A binder for this site on a glutaredoxin family protein from Alicyclobacillus had to deal with mixed chemistry: flexible, positively charged lysines and exposed loop backbone lay beside a patch of aliphatic and aromatic side chains. All structures and outcomes here are model predictions, and experiments might show something different.

Target sequence: MSSNPRVVVYSSPTCSDCNAGKKFLTEHNIDYVDHDVSQQSEADALKKLTGKSIVPTFVINDKILYGFAASREEIEGLLLKSRS

Starting antibody Fv: VH: QVQLVQSGAEVKKPGASVKVSCKASGYTFTDYHIHWVRQAPGQGLEWMGTIYPRIGHINYAQKFQGRVSMTRDTSTSTVYMELSSLRYEDTAVYYCAREEIDDGLYSSPYAYDYFEYWGQGTLVTVSS VL: QSVLTQPASVSGSPGQSITISCTGTSSGNGKIKFVSWYQQHPGKAPKLMIYEVSKRPSGVSSRFSGSKSGNTASLTISGLQAEDEADYYCFSELSIDRAVFGGGTKLTVL

Folding the sequences together gives this model.
Amino acid sequence: MSSNPRVVVYSSPTCSDCNAGKKFLTEHNIDYVDHDVSQQSEADALKKLTGKSIVPTFVINDKILYGFAASREEIEGLLLKSRS
Amino acid sequence: QVQLVQSGAEVKKPGASVKVSCKASGYTFTDYHIHWVRQAPGQGLEWMGTIYPRIGHINYAQKFQGRVSMTRDTSTSTVYMELSSLRYEDTAVYYCAREEIDDGLYSSPYAYDYFEYWGQGTLVTVSS
Amino acid sequence: QSVLTQPASVSGSPGQSITISCTGTSSGNGKIKFVSWYQQHPGKAPKLMIYEVSKRPSGVSSRFSGSKSGNTASLTISGLQAEDEADYYCFSELSIDRAVFGGGTKLTVL
């Protein structure tokens, strides 16, 4: 839908903050694309996209947010604020 | 080899705006964040914000939110910092600095920013 | 005032060692994880001396060393020389929109 945000997550399977963020998305029925940066091509893509190597990195409607715990309030605002 | 060359000194009146340029050379411009740092006469360094030139992603220091604008032109490898509604206390030397990249993977956005390459500084004087 | 606290000044004689401290807050957004240190001579841009707490860039003298204990980072300059007289700043990124320099320390070589 045009009102649904596009959500992409760059994550690592061993990253607890990544897993918390993905759990949050799943619990709120938010579709997302996961890029597993344990694969070098995905790590390279993250570095090229952001200039940083931070996981998790969320891309929501072209807005880039670093860390789930650190960005939780803003993520909630972008994804839960006005869903109709 | 890596160089950041800034525009020349400026004198402005209170209420005006100033736009400082920082031209990068000797590296892939779009791969590195550029930060802006200022220093008032006799004072310490004050971080103003950062831009990632590939996509124009920006983080501004809270103090400057609403008055600062950072842009870039990838065709000229140049970043710009514009400060509006100038006050006497905005008199300072303004520096651009390149954030270094390392190969680490970090689960904290607070980790590893440091600046090996700096511009020469641009003096902006606000006076009536 | 910066959340990274440095002494306003330190002094030493040639040949001595001195230490400059940089202390964050013990909680919240003021905790130091990593720090870099910058030397600034009058009229010059800052120069990176230490990054990631204790690493030296190529070309920086081994007289400069860095360490961290708890929430205090330290820059140590051994074998103090006249050219070490400068201002020194610590820097840490404390949050997404809060990268912070310490207030600076003026080192005088007597």

Binder residues are marked VH or VL, and unmarked residues belong to the target. Numbering is sequential along each chain. Every round was built on, and compared with, the best design so far, called the incumbent.

Round 1 tried VH E99K+Y106W in CDR-H3. The glutamate had formed a salt bridge with K52, and the tyrosine's backbone had hydrogen-bonded to that of S53 and V55. The swaps were predicted to be severely damaging, and no reliable binding mode emerged. A lysine facing K52 probably brought repulsion, though the bulky tryptophan may also have interfered.

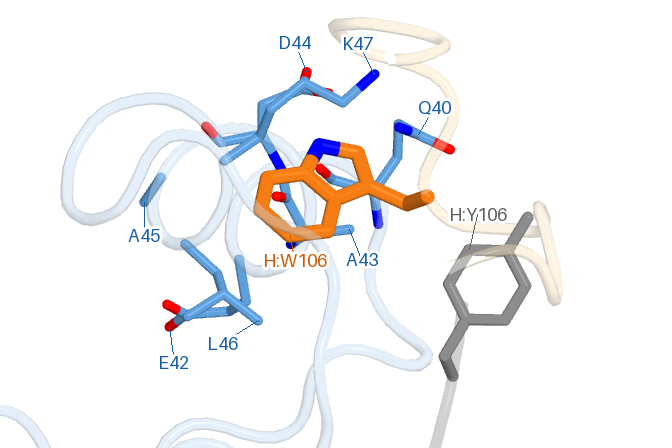
VH Y106W is overlaid on the starting pose near target residues Q40 and E42 to K47, with the old side chain gray, the new one orange and the target's residues blue. These views use one predicted model apiece and draw its polar contacts as dashes; the text follows the consensus of the predictions, so the two can differ.

In round 2, VH L105I altered a leucine that had rested against V37, S53 and V55. The modelled interface improved, making this the incumbent. Isoleucine kept V37 and V55 but let go of S53, and its branching near the backbone may have fitted the valines more snugly.

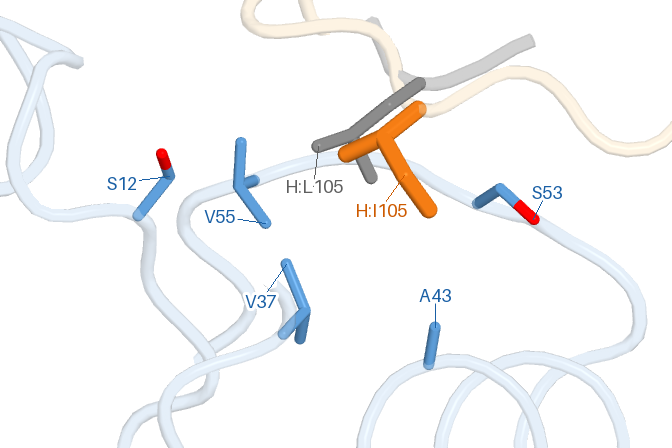
VH L105I is shown with target residues V37, S53 and V55.

Round 3 combined VH I55L+S107F. The isoleucine, in CDR-H2, had grazed L49 and I64, while the serine had lain against C15. The modelled interface was essentially unchanged, so the incumbent stayed. Leucine settled against L49 and phenylalanine covered C15 and V55, but the added contact brought no evident benefit.

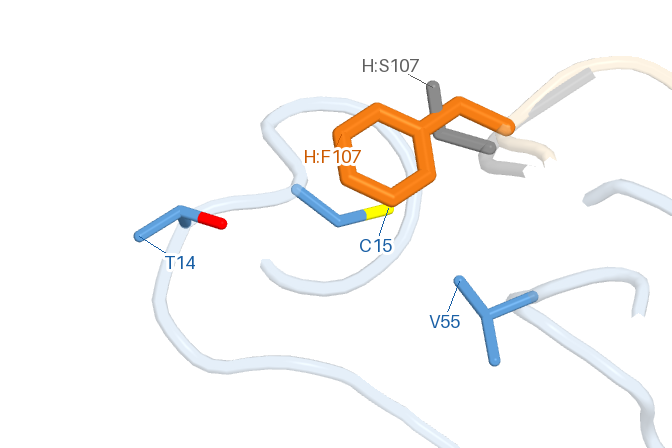
VH S107F is shown with target residues T14, C15 and V55.

Round 4 tested VH S107F+S108Y, replacing the serine beside C15 and a neighbor that had only brushed I54 and V55. The pair was computed to be favorable and was carried forward. Phenylalanine met T14, C15 and V55. Tyrosine spread across I54, Y66, G67 and A70 and made a backbone hydrogen bond with V55, while VH A111 gained contact with I54. Burial of this largely nonpolar patch probably helped. Round 3 suggests that the tyrosine mattered more, although it was never tested alone.

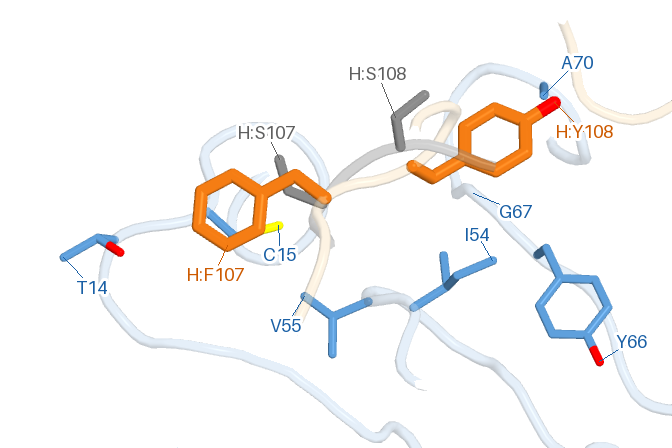
VH S107F+S108Y is shown with target residues T14, C15, I54, V55, Y66, G67 and A70.

Round 5 joined VH G104K with VL I96P. The glycine's backbone had hydrogen-bonded to S53, and the isoleucine, in CDR-L3, had touched Y66. This combination was predicted to be advantageous and became the incumbent. Lysine hardly reached S53, whereas proline contacted I54 as well as Y66. VH Y52 also gained a hydrogen bond to the K47 backbone and contact with K48. Wider nonpolar coverage or a slight reseating of the loops could explain the gain, and neither swap can be credited separately.

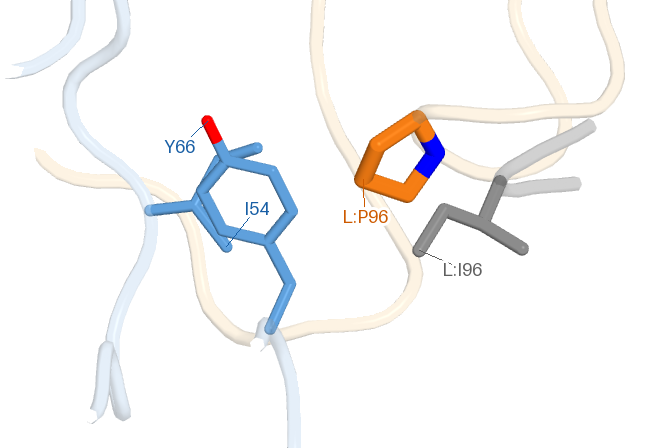
VL I96P is shown with target residues I54 and Y66.

In round 6, VH D102V+F107Y changed an aspartate whose backbone had hydrogen-bonded to K47 and the ring covering T14, C15 and V55. The modelled interface deteriorated, and the incumbent held. Valine merely skimmed K47 and S53, while tyrosine kept the ring's contacts and added a hydrogen bond to T14. That bond apparently could not offset the looser hold on K47, or the hydroxyl carried its own cost.

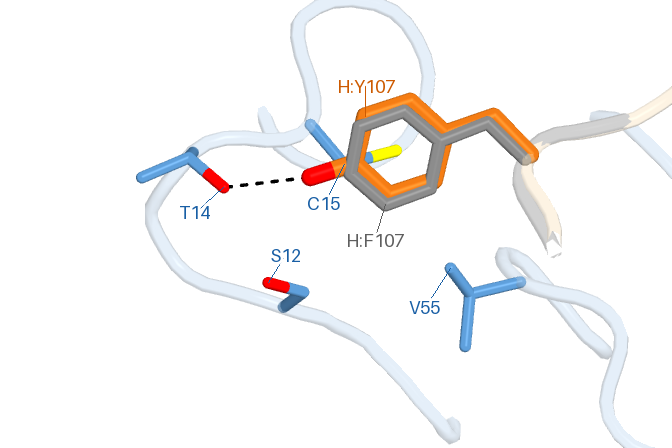
VH F107Y is shown with target residues S12, T14, C15 and V55.

Round 7 applied VH I101E+F107T to the isoleucine lying against K47 and to the same phenylalanine. The result was computed to be unfavorable and was dropped. Glutamate still touched K47 but formed no salt bridge, threonine scarcely reached C15 and V55, and VH Y52 lost its hydrogen bond to G51. Giving up nonpolar surface without gaining a charge pair was a plausible cause.

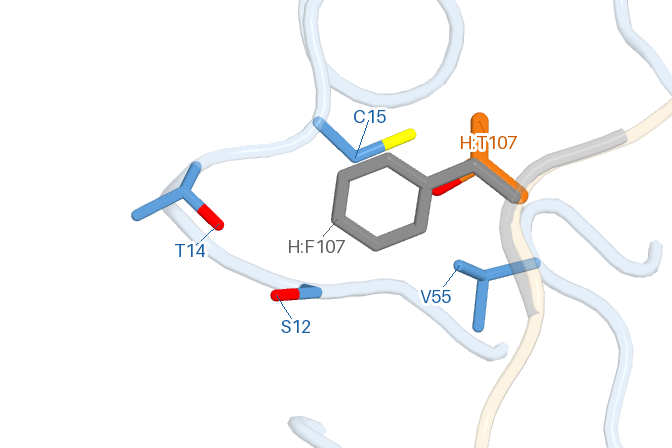
VH F107T is shown with target residues S12, T14, C15 and V55.

Round 8 introduced VH E99M+D113N, neutralizing acids that had each formed a salt bridge with K52. The swaps were predicted to be tolerated, with no real change, and were not adopted. The new side chains made only glancing contact with K52, and VH Y52 again lost its bond to G51. The acids may have been dispensable because VL E93 also paired with K52 in the incumbent.

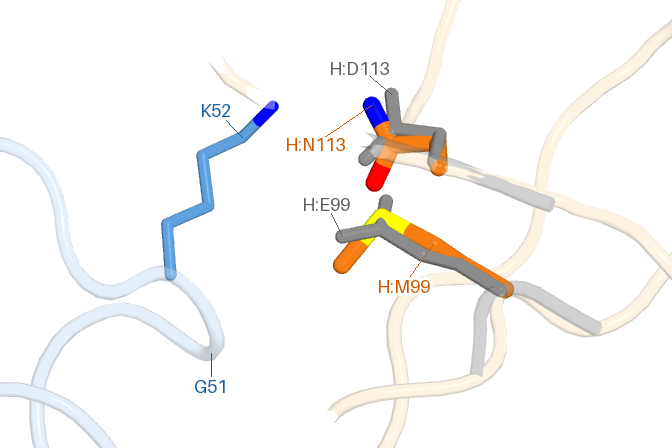
VH E99M+D113N is shown with target residues G51 and K52.

Round 9 brought VH H33S+I105N. The CDR-H1 histidine had hydrogen-bonded to the T50 backbone and leaned on G51 and K52, while the isoleucine had sat against V37 and V55. The modelled interface deteriorated sharply, leaving no dependable pose or new incumbent. Serine was probably too short to replace histidine, and asparagine too polar for the valines, but either could have sufficed.

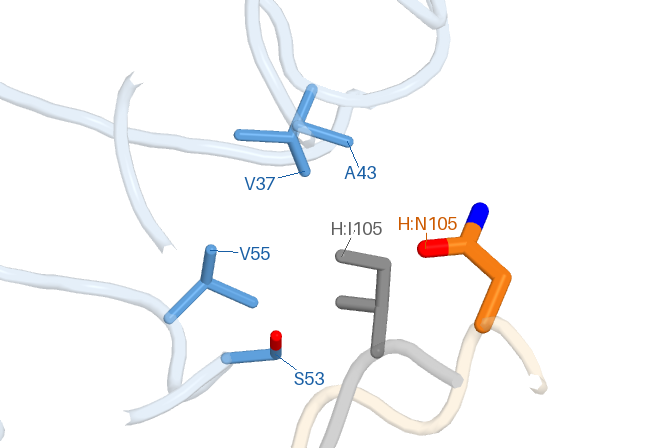
VH I105N is overlaid on the incumbent's pose with target residues V37, A43, S53 and V55.

Round 10 tested VH Y52R+Y108G. The first tyrosine, in CDR-H2, had lain along K48 to G51 and hydrogen-bonded to the backbone of K47, K48 and G51. The second had covered the patch around I54 and Y66. Replacing them was computed to be highly unfavorable, and the variant was discarded without a trustworthy pose. Both aromatic surfaces were gone, and arginine presumably sat poorly among the target's lysines.

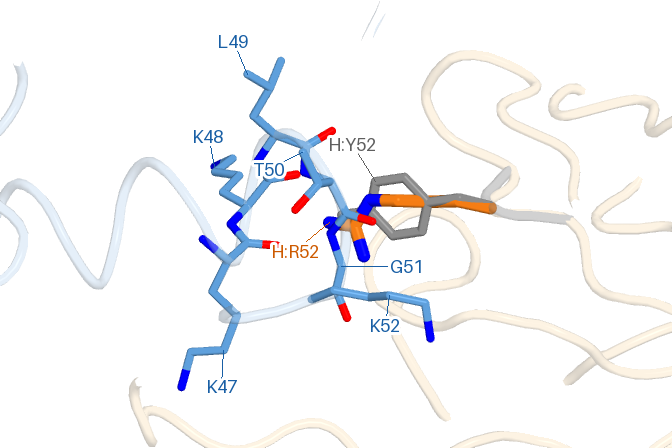
VH Y52R is overlaid on the incumbent's pose with target residues K47 to K52.

In round 11, VH E99N+D103E altered salt-bridge partners of K52 and K47, respectively. The pair was predicted to be very damaging and was rejected, as no convincing complex formed. Since round 8 had tolerated a neutral residue at VH 99, suspicion falls on the longer acid at VH 103, which may have misplaced its charge. A problem specific to asparagine remains possible.

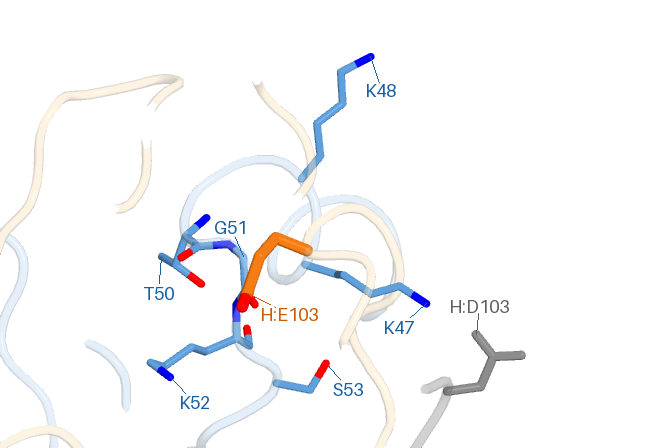
VH D103E is overlaid on the incumbent's pose with target residues K47, K48 and T50 to S53.

Round 12 paired VH Y52D with VL E93T, replacing the tyrosine along K47 to G51 and a CDR-L3 glutamate bridged to K52. The modelled interface deteriorated greatly, so the incumbent remained. Neither new residue kept a stable contact. VH H33 lost its bond to T50 and VH Y106 came against K52 and I54, suggesting that the binder shifted once these supports were removed.

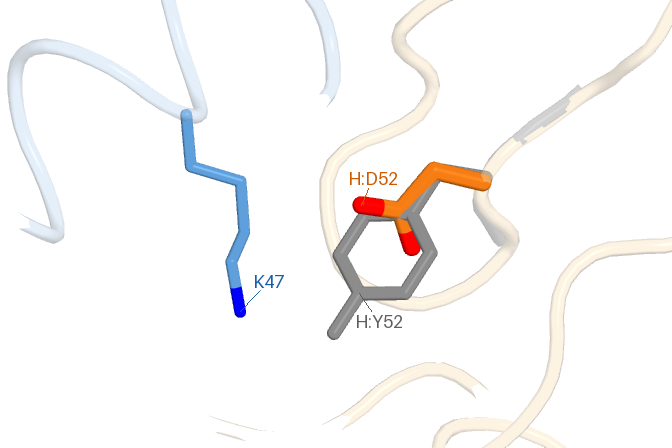
VH Y52D is shown near target residue K47, with the old binder overlaid on the new pose.

Round 13 tried VH I55L alone, where isoleucine now rested on I64. The swap was computed to be about neutral and was not kept. Leucine only brushed L49, which, with round 3, suggests that this position cared little about the choice of isomer.

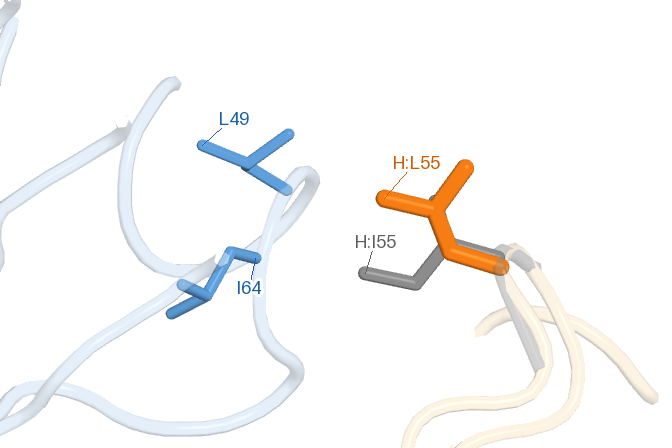
VH I55L is shown with target residues L49 and I64.

Round 14 made VH Y106R+Y110F. The first tyrosine had paired through its backbone with S53 and V55, and the second had grazed I54. Together the swaps were predicted to be damaging and were set aside. Arginine preserved the backbone pairing, while phenylalanine had no lasting contact. VH Y52 and VH D102 lost their bonds to K47, and VH A111 left I54. The added positive charge or a change in loop shape may have been responsible.

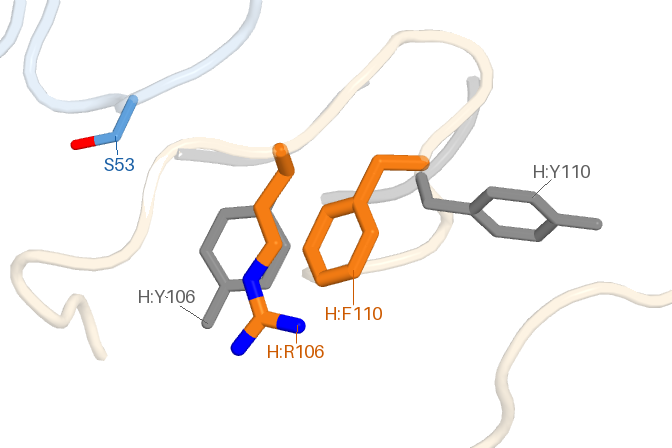
VH Y106R+Y110F is shown with target residue S53.

Round 15 used VH Y52D+Y110D, putting aspartates in place of the tyrosines along K47 to G51 and beside I54. The outcome was computed to be strongly unfavorable, and the incumbent stood. VH D52 only grazed T50, and VH D110 found no steady partner. VH Y106 moved against I54, while VH H33 lost contact with K52 and VL P96 with I54. As in round 12, a short acid seemed unable to replace the ring, despite the nearby lysines.

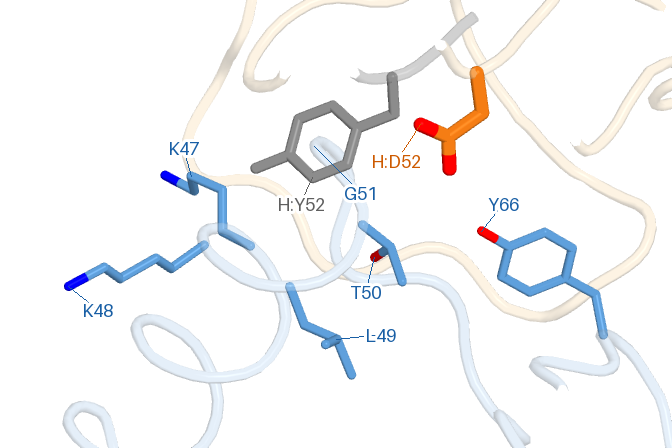
VH Y52D is shown with target residues K47 to G51 and Y66.

The best design overall came from round 5 and carried VH G104K+L105I+S107F+S108Y and VL I96P. Its interface was modelled with confidence and was predicted to be far better than the starting one.

Final sequence: VH: QVQLVQSGAEVKKPGASVKVSCKASGYTFTDYHIHWVRQAPGQGLEWMGTIYPRIGHINYAQKFQGRVSMTRDTSTSTVYMELSSLRYEDTAVYYCAREEIDDKIYFYPYAYDYFEYWGQGTLVTVSS VL: QSVLTQPASVSGSPGQSITISCTGTSSGNGKIKFVSWYQQHPGKAPKLMIYEVSKRPSGVSSRFSGSKSGNTASLTISGLQAEDEADYYCFSELSPDRAVFGGGTKLTVL

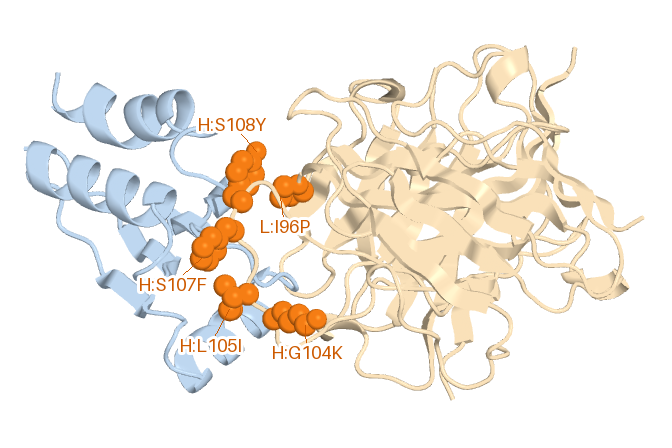
The whole final complex is shown with the target pale blue, the binder pale orange and the side chains that differ from the start as orange spheres.

For this target, the predictions favored nonpolar cover around a CDR-H3 whose backbone paired with S53 and V55. That meant isoleucine at VH 105 against V37 and V55, phenylalanine at VH 107 over C15, and tyrosine at VH 108 with proline at VL 96 on I54 and Y66. Along K47 to K52, they favored keeping tyrosine at VH 52 and histidine at VH 33 to hydrogen-bond with the target's backbone, with isoleucine at VH 101 and aspartates at VH 102 and VH 103 near K47. K52 appeared to need less acid than it was offered, and VH 55 accepted leucine or isoleucine.

The predictions argued against replacing the interface rings with small or charged residues, putting a polar side chain against the valines, or placing positive charge opposite K52. Those warnings came from paired swaps, so each individual contribution remains an inference.